Mutations at the interface of a minibinder against a DinB family protein

The starting design is a 71-residue minibinder that lays two helices against a mostly helical surface of its target, a DinB family protein. All structures and rankings described here are computed, and statements about binding reflect the quality of a predicted interface that no experiment has tested.

Target sequence: MNHPQSAKATDLPEGRLAIDWERTDGVVVYSLTAHALAAMDRHKWIESQKAGQDLGDAVVSDWLERFWKGWTRSKLMEHFYGWRCWGAFDEHDFGLLNRSSVEHHVHHDVLEQVATILAEGGENLDVINWALSTELPLDEILWLLDRIDINAKRHRLLTDHIRLFIERA

Starting binder sequence: MKRRTPTEREEVAAEFLERERRKMKYYPEFDQIEHIAFTVMMNPEKYSREERKEILTNLAELAEELFELAK

This is the structural model for those sequences.
Amino acid sequence: MNHPQSAKATDLPEGRLAIDWERTDGVVVYSLTAHALAAMDRHKWIESQKAGQDLGDAVVSDWLERFWKGWTRSKLMEHFYGWRCWGAFDEHDFGLLNRSSVEHHVHHDVLEQVATILAEGGENLDVINWALSTELPLDEILWLLDRIDINAKRHRLLTDHIRLFIERA
Amino acid sequence: MKRRTPTEREEVAAEFLERERRKMKYYPEFDQIEHIAFTVMMNPEKYSREERKEILTNLAELAEELFELAK
């Protein structure tokens, strides 16, 4: 198996999985569900070794409670910034945040701060509280929150991926 | 860059947050669906192929129904 350099264990980028594919334009499309399952499987292996027994539902619950929201949010931001294309998310949104300053005249400071808050696990309320403490354009901030839609996209896209998984089984 | 008064800014933000709160009404149910689905997908040795297909199909249908209610 080919891996990125192991010298950065804390930055272990997932390489491609067999289900990931390359579009004709050269963009690799990553399966969010497959990579989540791989991350959970690593977590299960580590925690089962510590416990001396196979941990079933407890590992799934633990990973979902500790990592799922932040992990999914990180991948959504990668998609929106055009850094990595995740098939679970709308293709039209790939790279959207890079285009927003040109197409929608969104200020760079707004983009940077909104992305930072959300990537660190903040919620829409945290962004709004920050926005109300500044004189920055609230309409740009709200537009970004609507496009990103952190609380709706996870559930809808997971449903679509469950159906895809069933079809292939 | 003062296009809205502080009171108007707070009102617009509150409207946004109220819409977000209504979308999130069913999130505990969505979280439960995710938990069951990932548990099934992570434990192929505990579920036959047909059991996995049946469970995941039912969960997908339920998720769609809840999504329609949350709109």
């Amino acid at each position: 198996m080919n891996h990125p350099q192991s010298a950065k264990a804390t930055d272990l980028p997932e390489g491609r999985l067999a289900i990931d594919w390359e579009r004709t334009d050269g963009v690799v499309v990553y399966s969010l569900t497959a990579h989540a399952l791989a991350a959970m499987d690593r977590h299960k292996w580590i925690e089962s070794q510590k416990a001396g027994q196979d941990l079933g539902d407890a590992v799934v619950s633990d990973w979902l409670e500790r990592f799922w929201k932040g992990w999914t949010r990180s991948k959504l931001m990668e998609h929106f910034y055009g850094w990595r294309c995740w098939g679970a998310f709308d293709e039209h949104d790939f790279g959207l945040l890079n285009r927003s300053s040109v197409e929608h005249h969104v200020h760079h400071d707004v983009l940077e701060q909104v992305a930072t808050i959300l990537a660190e696990g903040g919620e829409n309320l945290d962004v709004i509280n920050w926005a109300l403490s500044t004189e920055l354009p609230l309409d740009e901030i709200l537009w970004l929150l609507d496009r990103i839609d952190i609380n709706a996209k996870r559930h809808r896209l997971l449903t679509d991926h469950i159906r895809l998984f069933i079809e292939r089984a | 860059m003062k296009r809205r008064t502080p009171t108007e800014r707070e009102e617009v933000a509150a409207e946004f947050l109220e819409r977000e709160r209504r979308k999130m009404k069913y999130y505990p149910e969505f979280d439960q669906i995710e938990h069951i689905a990932f548990t099934v997908m992570m434990n192929p040795e505990k579920y036959s192929r047909e059991e996995r297909k049946e469970i995941l199909t039912n969960l997908a249908e339920l998720a769609e129904e809840l999504f329609e209610l949350a709109k």

The binder's first helix supplies most of the interface. Near its beginning, V12, A13, F16 and L17 cover a hydrophobic patch that includes target L125, I128, L132, L138 and L142. Its middle makes several polar contacts, and at its far end F38, M41 and M42 gather around target L37. The second helix brings binder L56 and A60 against target I162. In what follows, every mutation is in the binder, and each variant is made from the running best and compared with it.

A13L enlarges an alanine that rests on target L132. The variant ranks about the same as the starting design, which remains the running best. The leucine reaches target I128 and L138, while binder R9 loses its hydrogen bonds to the target backbone. The added packing may be offset by a disturbance nearby.

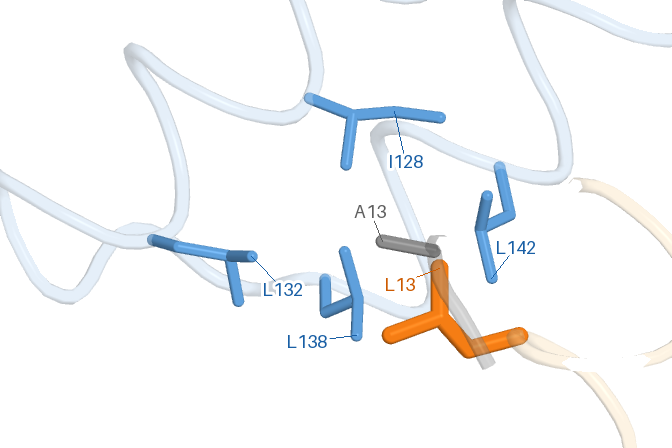
A13L is shown with the old side chain in gray, the new one in orange and target I128, L132, L138 and L142 in blue. In every panel, a dashed line is a polar contact in that particular model; the discussion ignores those that don't recur across predictions.

E34R and A60L are made together. Binder E34 forms a hydrogen bond with target W68 and a salt bridge with R154 and also touches L158, while binder A60 meets only target I162. This variant is predicted to bind far more tightly and becomes the running best. The arginine lies along target L64, W68 and L158 and hydrogen-bonds to the backbone of R154 and H155. The leucine spreads over target T159, I162, R163 and I166. Both larger side chains plausibly fill space left open before, but this variant cannot apportion the gain between them.

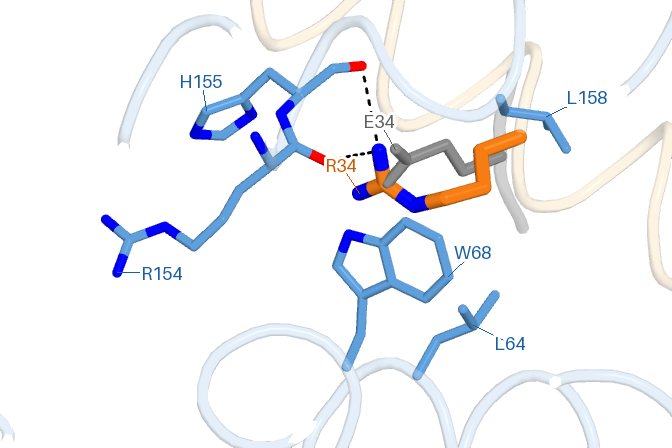
E34R is shown with target L64, W68, R154, H155 and L158.

F30L replaces a phenylalanine in the first helix that now leans on target R156. Predicted affinity rises, and the mutation is carried forward. The leucine sits against target L158, which binder I33 also comes to touch, and binder A37 gains contact with target F165. A smaller aliphatic side chain may let this stretch of helix settle more closely onto the hydrophobic face of the target.

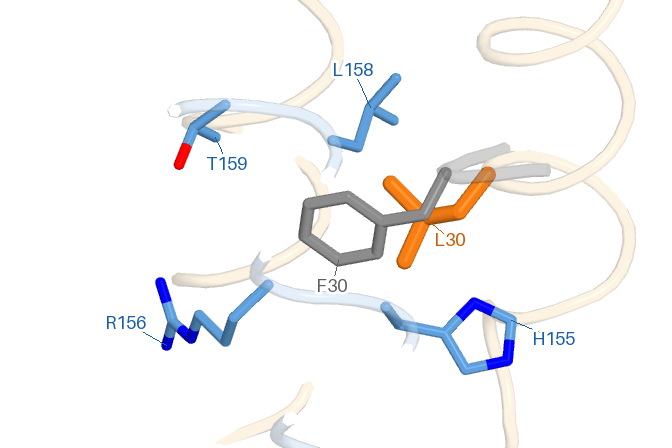
F30L is shown with target H155, R156, L158 and T159.

Q32L changes a glutamine in the first helix that has no lasting contact with the target. The ranking is essentially unchanged, and the glutamine stays. The leucine finds no partner either, so its hydrophobic surface probably adds nothing to the interface.

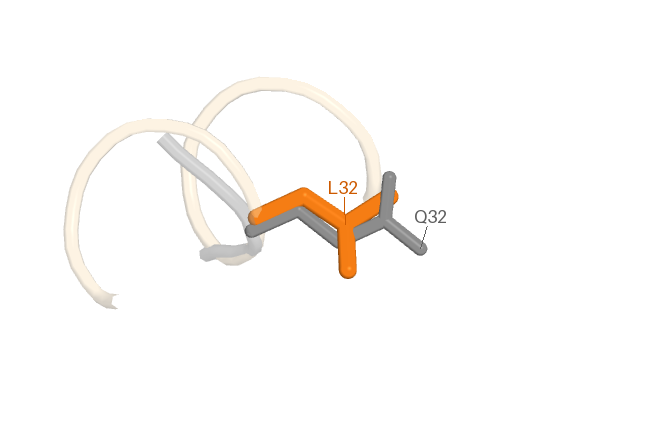
Q32L is shown with no target residue near enough to be drawn.

M41Y alters a methionine near the end of the first helix, where it touches target F165. The variant ranks higher and takes over as the running best. The tyrosine keeps that contact and adds target L37 and R168, while binder A37 picks up target I162. Broader coverage could contribute, although the gain could also come from how the neighboring helix sits once the methionine is gone.

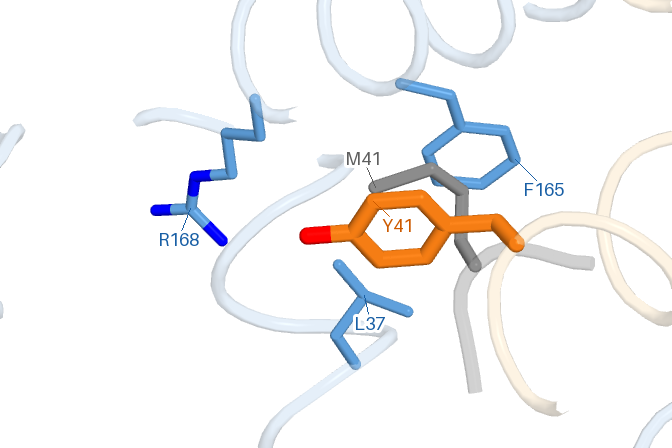
M41Y is shown with target L37, F165 and R168.

A37D puts an aspartate in place of an alanine that lies against target I162 and F165. Predicted affinity falls sharply, and the alanine is retained. The aspartate has the same neighbors, and neither can offer it a hydrogen bond or an opposite charge. The likely cost is that of taking a carboxylate out of water and pressing it onto a nonpolar surface.

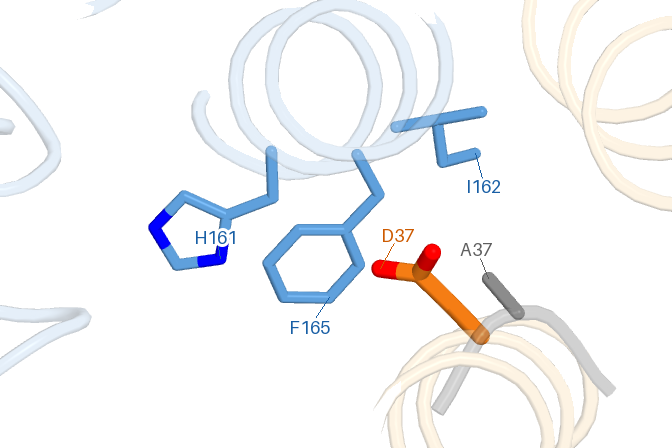
A37D is shown with target H161, I162 and F165.

R34F exchanges the arginine, which in the running best lies along target W68, L158 and H161, for an aromatic residue. The variant ranks worse and is set aside. The phenylalanine keeps these partners and adds target L64, so its own packing does not explain the decline. The site may prefer a flexible chain with a positive, water-compatible tip to a rigid ring.

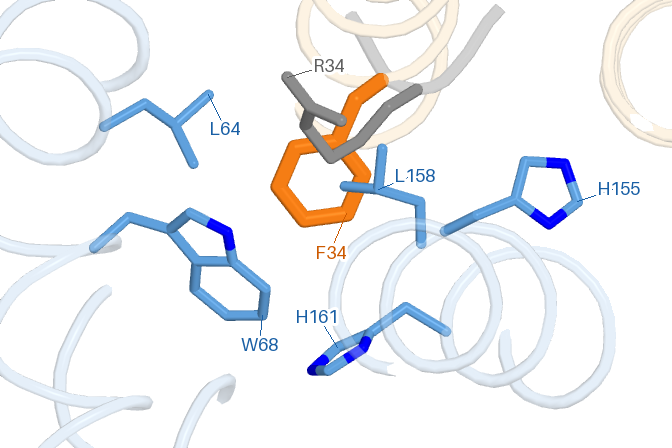
R34F is shown with target L64, W68, H155, L158 and H161.

N43L falls in the loop between the binder's helices, where the asparagine only grazes target D57. The variant comes out level with the running best and is not adopted. The leucine makes fuller contact with that aspartate, but a hydrocarbon side chain presumably gains little from a charged neighbor.

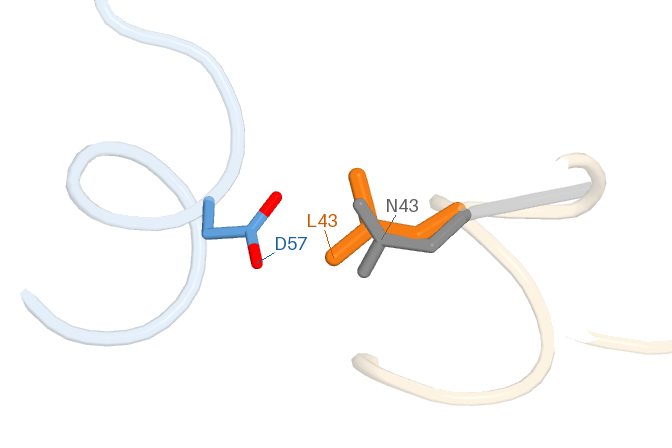
N43L is shown with target D57.

R9A removes an arginine early in the first helix that hydrogen-bonds to the backbone of target A131, T134 and L136 and rests on L138. Predicted affinity hardly moves, and the running best stands. The alanine merely brushes target L132 and L138, and the hydrogen bonds are gone. They may be worth little because water can satisfy the same backbone groups, or a new salt bridge between binder R19 and target D146 may compensate.

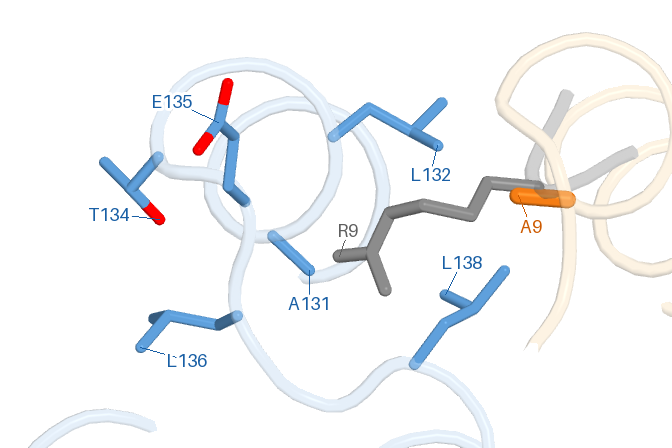
R9A is shown with target A131, L132, T134, E135, L136 and L138.

R9W and V12W together replace that same arginine and a nearby valine, both of which touch target L138. The variant is predicted to bind more weakly, and neither mutation is kept. Binder W9 lies on target D139 and binder W12 on target L142. The salt bridge from binder R4 to target D139 disappears, as do the contacts of binder E10 and A13 with target L132. The bulky rings seem to displace this end of the helix, though neither can be blamed alone.

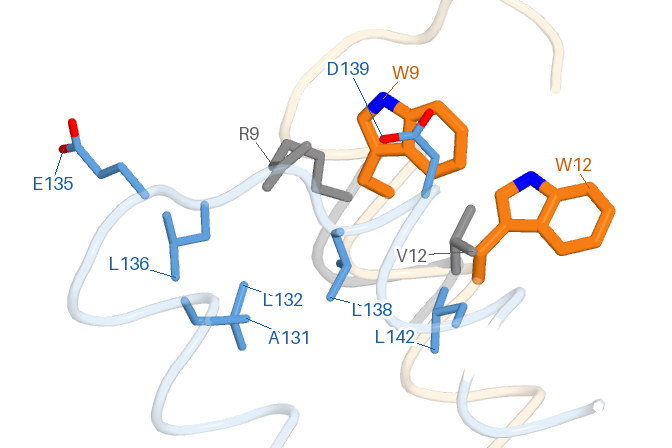
R9W and V12W are shown with target A131, L132, E135, L136, L138, D139 and L142.

R34K substitutes another basic residue for the arginine beside target W68, L158 and H161. The two designs rank about equally, so the arginine remains. The lysine runs along target L64, W68 and L158. This suggests that a long chain ending in a positive charge is sufficient, with no particular need for arginine's guanidinium group.

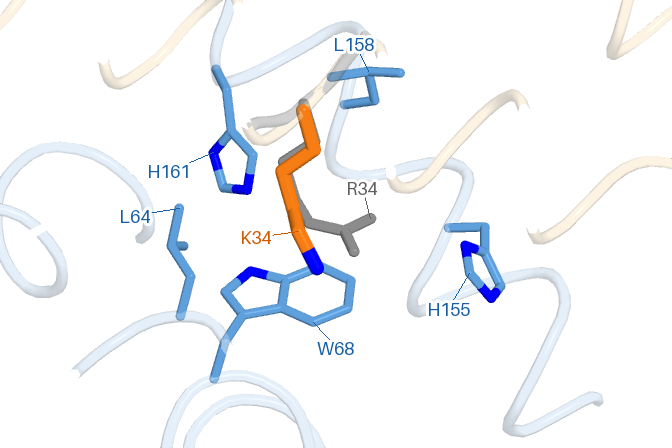
R34K is shown with target L64, W68, H155, L158 and H161.

M42E changes a methionine at the end of the first helix that contacts target L37, M40 and V60. There is no appreciable shift in predicted affinity, and the methionine stays. The glutamate retains only the contact with target V60 and sits near the like charge of target D41. These contacts do not explain the tolerance, though the position may be exposed enough for the carboxylate to remain hydrated.

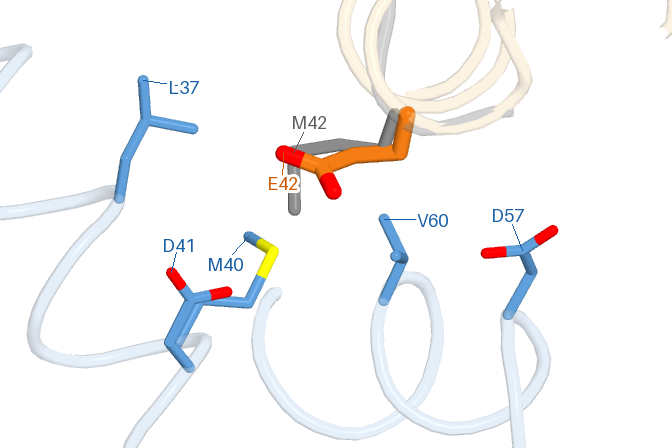
M42E is shown with target L37, M40, D41, D57 and V60.

L56D replaces a leucine in the second helix that is seated against target I162, F165 and I166. The variant comes out far behind in the prediction and is dropped. The aspartate faces the same nonpolar residues. In addition, binder L30 and I33 lose contact with target L158, and binder A37 with target I162. As with A37D, a charge on this hydrophobic patch is the probable cause, and here the disturbance appears to spread to the other helix.

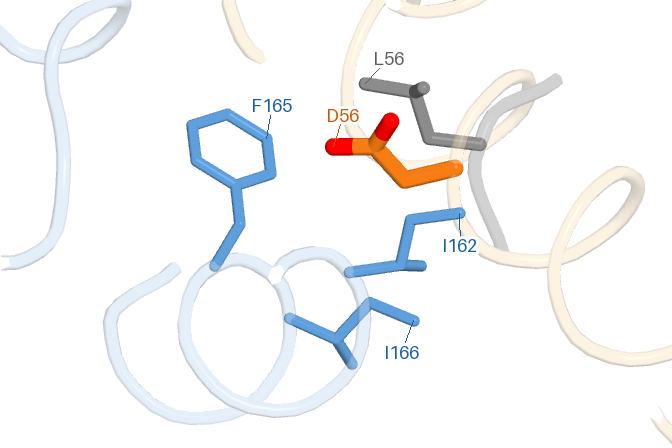
L56D is shown with target I162, F165 and I166.

N43R returns to the loop asparagine and its faint contact with target D57. The variant ranks alongside the running best and does not replace it. The arginine lies against the aspartate and forms a salt bridge with it. Such a pair at the rim of an interface is probably screened by water, and holding a flexible side chain in place may cost much of what remains.

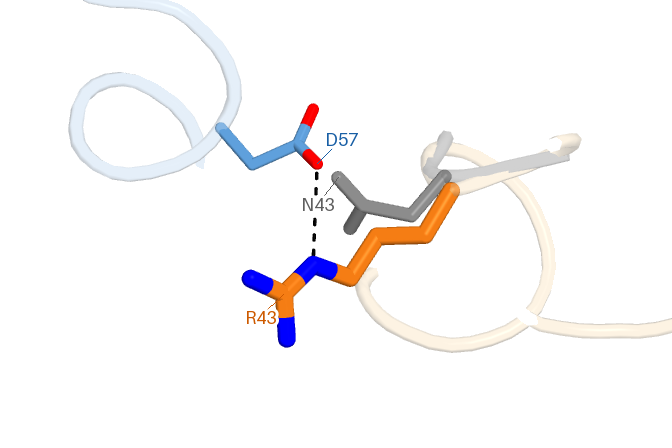
N43R is shown with target D57.

Y41T puts a small polar residue in place of the tyrosine that spans target L37, F165 and R168. Predicted binding is about as tight as before, and the tyrosine is kept. The threonine touches only target F165, as methionine did, while binder H35 regains a hydrogen bond to target S61. The tyrosine's wider reach therefore appears dispensable, and the contacts at this position do not explain why methionine ranks below it.

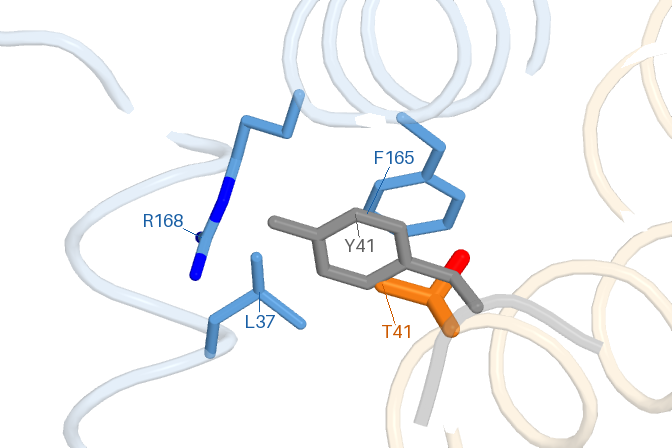
Y41T is shown with target L37, F165 and R168.

R9F places a phenylalanine where the arginine meets target L138 and the backbone of A131, T134 and L136. The ranking holds steady, leaving the running best as it is. The ring preserves the contact with target L138 but cannot make the hydrogen bonds. Together with R9A, this suggests that position 9 contributes little and can accommodate an aromatic ring of this size.

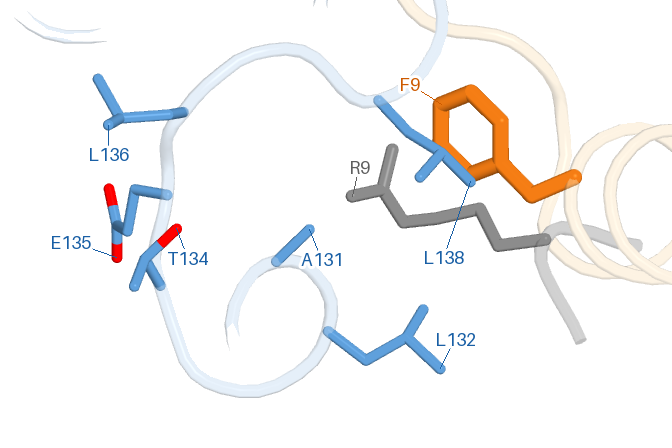
R9F is shown with target A131, L132, T134, E135, L136 and L138.

R34V introduces a short, branched side chain in place of the arginine that touches target W68, L158 and H161. The variant ranks much lower and is not carried forward. The valine still meets target W68 and L158 but reaches neither H161 nor L64, whereas arginine, lysine and phenylalanine each reach at least one of them. Short reach, loss of the positive charge and valine's poor fit to helical backbones may all contribute.

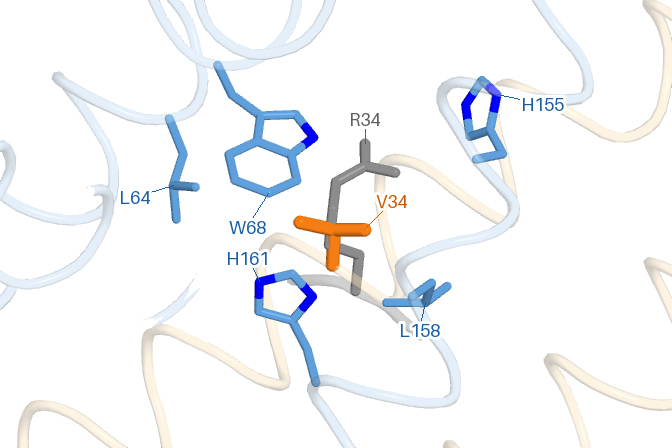
R34V is shown with target L64, W68, H155, L158 and H161.

I33V trims a carbon from an isoleucine that rests on target L158. Predicted affinity is much the same, and the isoleucine remains. The valine still reaches that leucine, although binder L30 no longer does. The extra carbon seems to matter little.

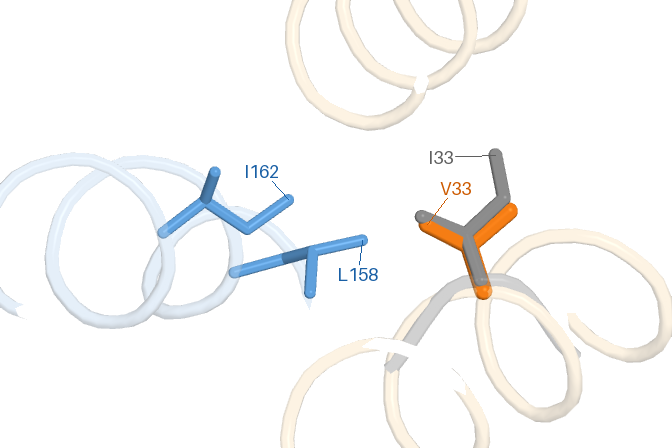
I33V is shown with target L158 and I162.

E20Q and R34E are introduced as a pair. Binder E20 hydrogen-bonds to target N124 and lies near the acidic D146 and D149, while binder R34 contacts target W68, L158 and H161. The variant comes out behind in the prediction, and both mutations are discarded. The glutamine keeps the hydrogen bond and removes the like-charge pairing. The glutamate recovers its original hydrogen bond to target W68 and salt bridge with R154, but does not touch H161. Given the other variants at position 34, R34E is the likelier cause despite its salt bridge, though E20Q is never tested alone.

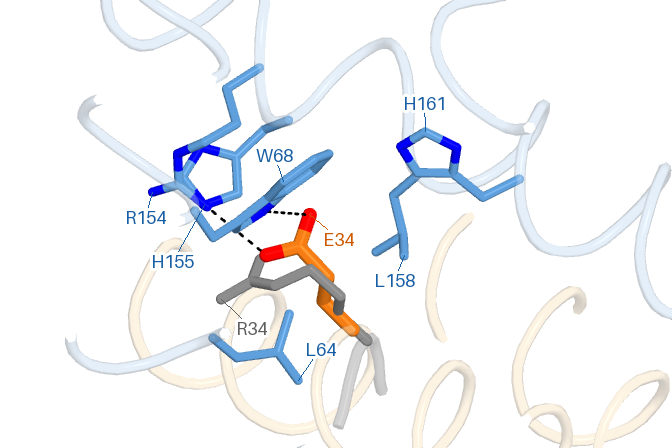
R34E is shown with target L64, W68, R154, H155, L158 and H161.

The best design overall carries F30L, E34R, M41Y and A60L. It ranks far better than the starting design, and its interface is predicted with confidence.

Final binder sequence: MKRRTPTEREEVAAEFLERERRKMKYYPELDQIRHIAFTVYMNPEKYSREERKEILTNLLELAEELFELAK

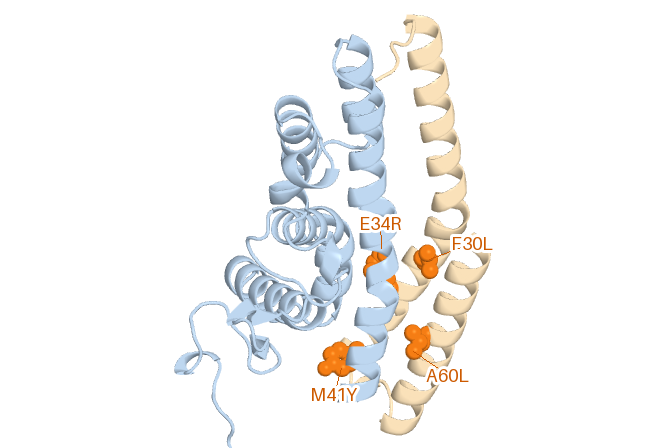
The whole final complex is shown with the target in pale blue, the binder in pale orange and the side chains that differ from the start as orange spheres.

Against this target, the predictions chiefly favor close nonpolar packing on the helical face formed by target L158, I162, F165 and I166. Binder A37 and L56 sit at its center, and aspartate at either position brings a large fall in predicted affinity. Leucine is preferred to phenylalanine at binder position 30, and either isoleucine or valine serves at 33. Leucine at 60 extends the same packing, although its benefit is seen only together with E34R. At binder position 34, between target W68 and L158, the predictions favor a long, positively charged side chain, either arginine or lysine. At 41, tyrosine ranks above methionine, and threonine does about as well as tyrosine. Binder F16, L17 and F38 also cover hydrophobic target surface, but no variant tests them.

Binder positions 9, 13, 32, 42 and 43 tolerate the single mutations tried, and neither a new salt bridge nor added hydrophobic contact there raises predicted affinity. The predictions favor designs that avoid acidic residues on the central hydrophobic patch, a short branched or rigid aromatic side chain at position 34, and paired tryptophans at positions 9 and 12.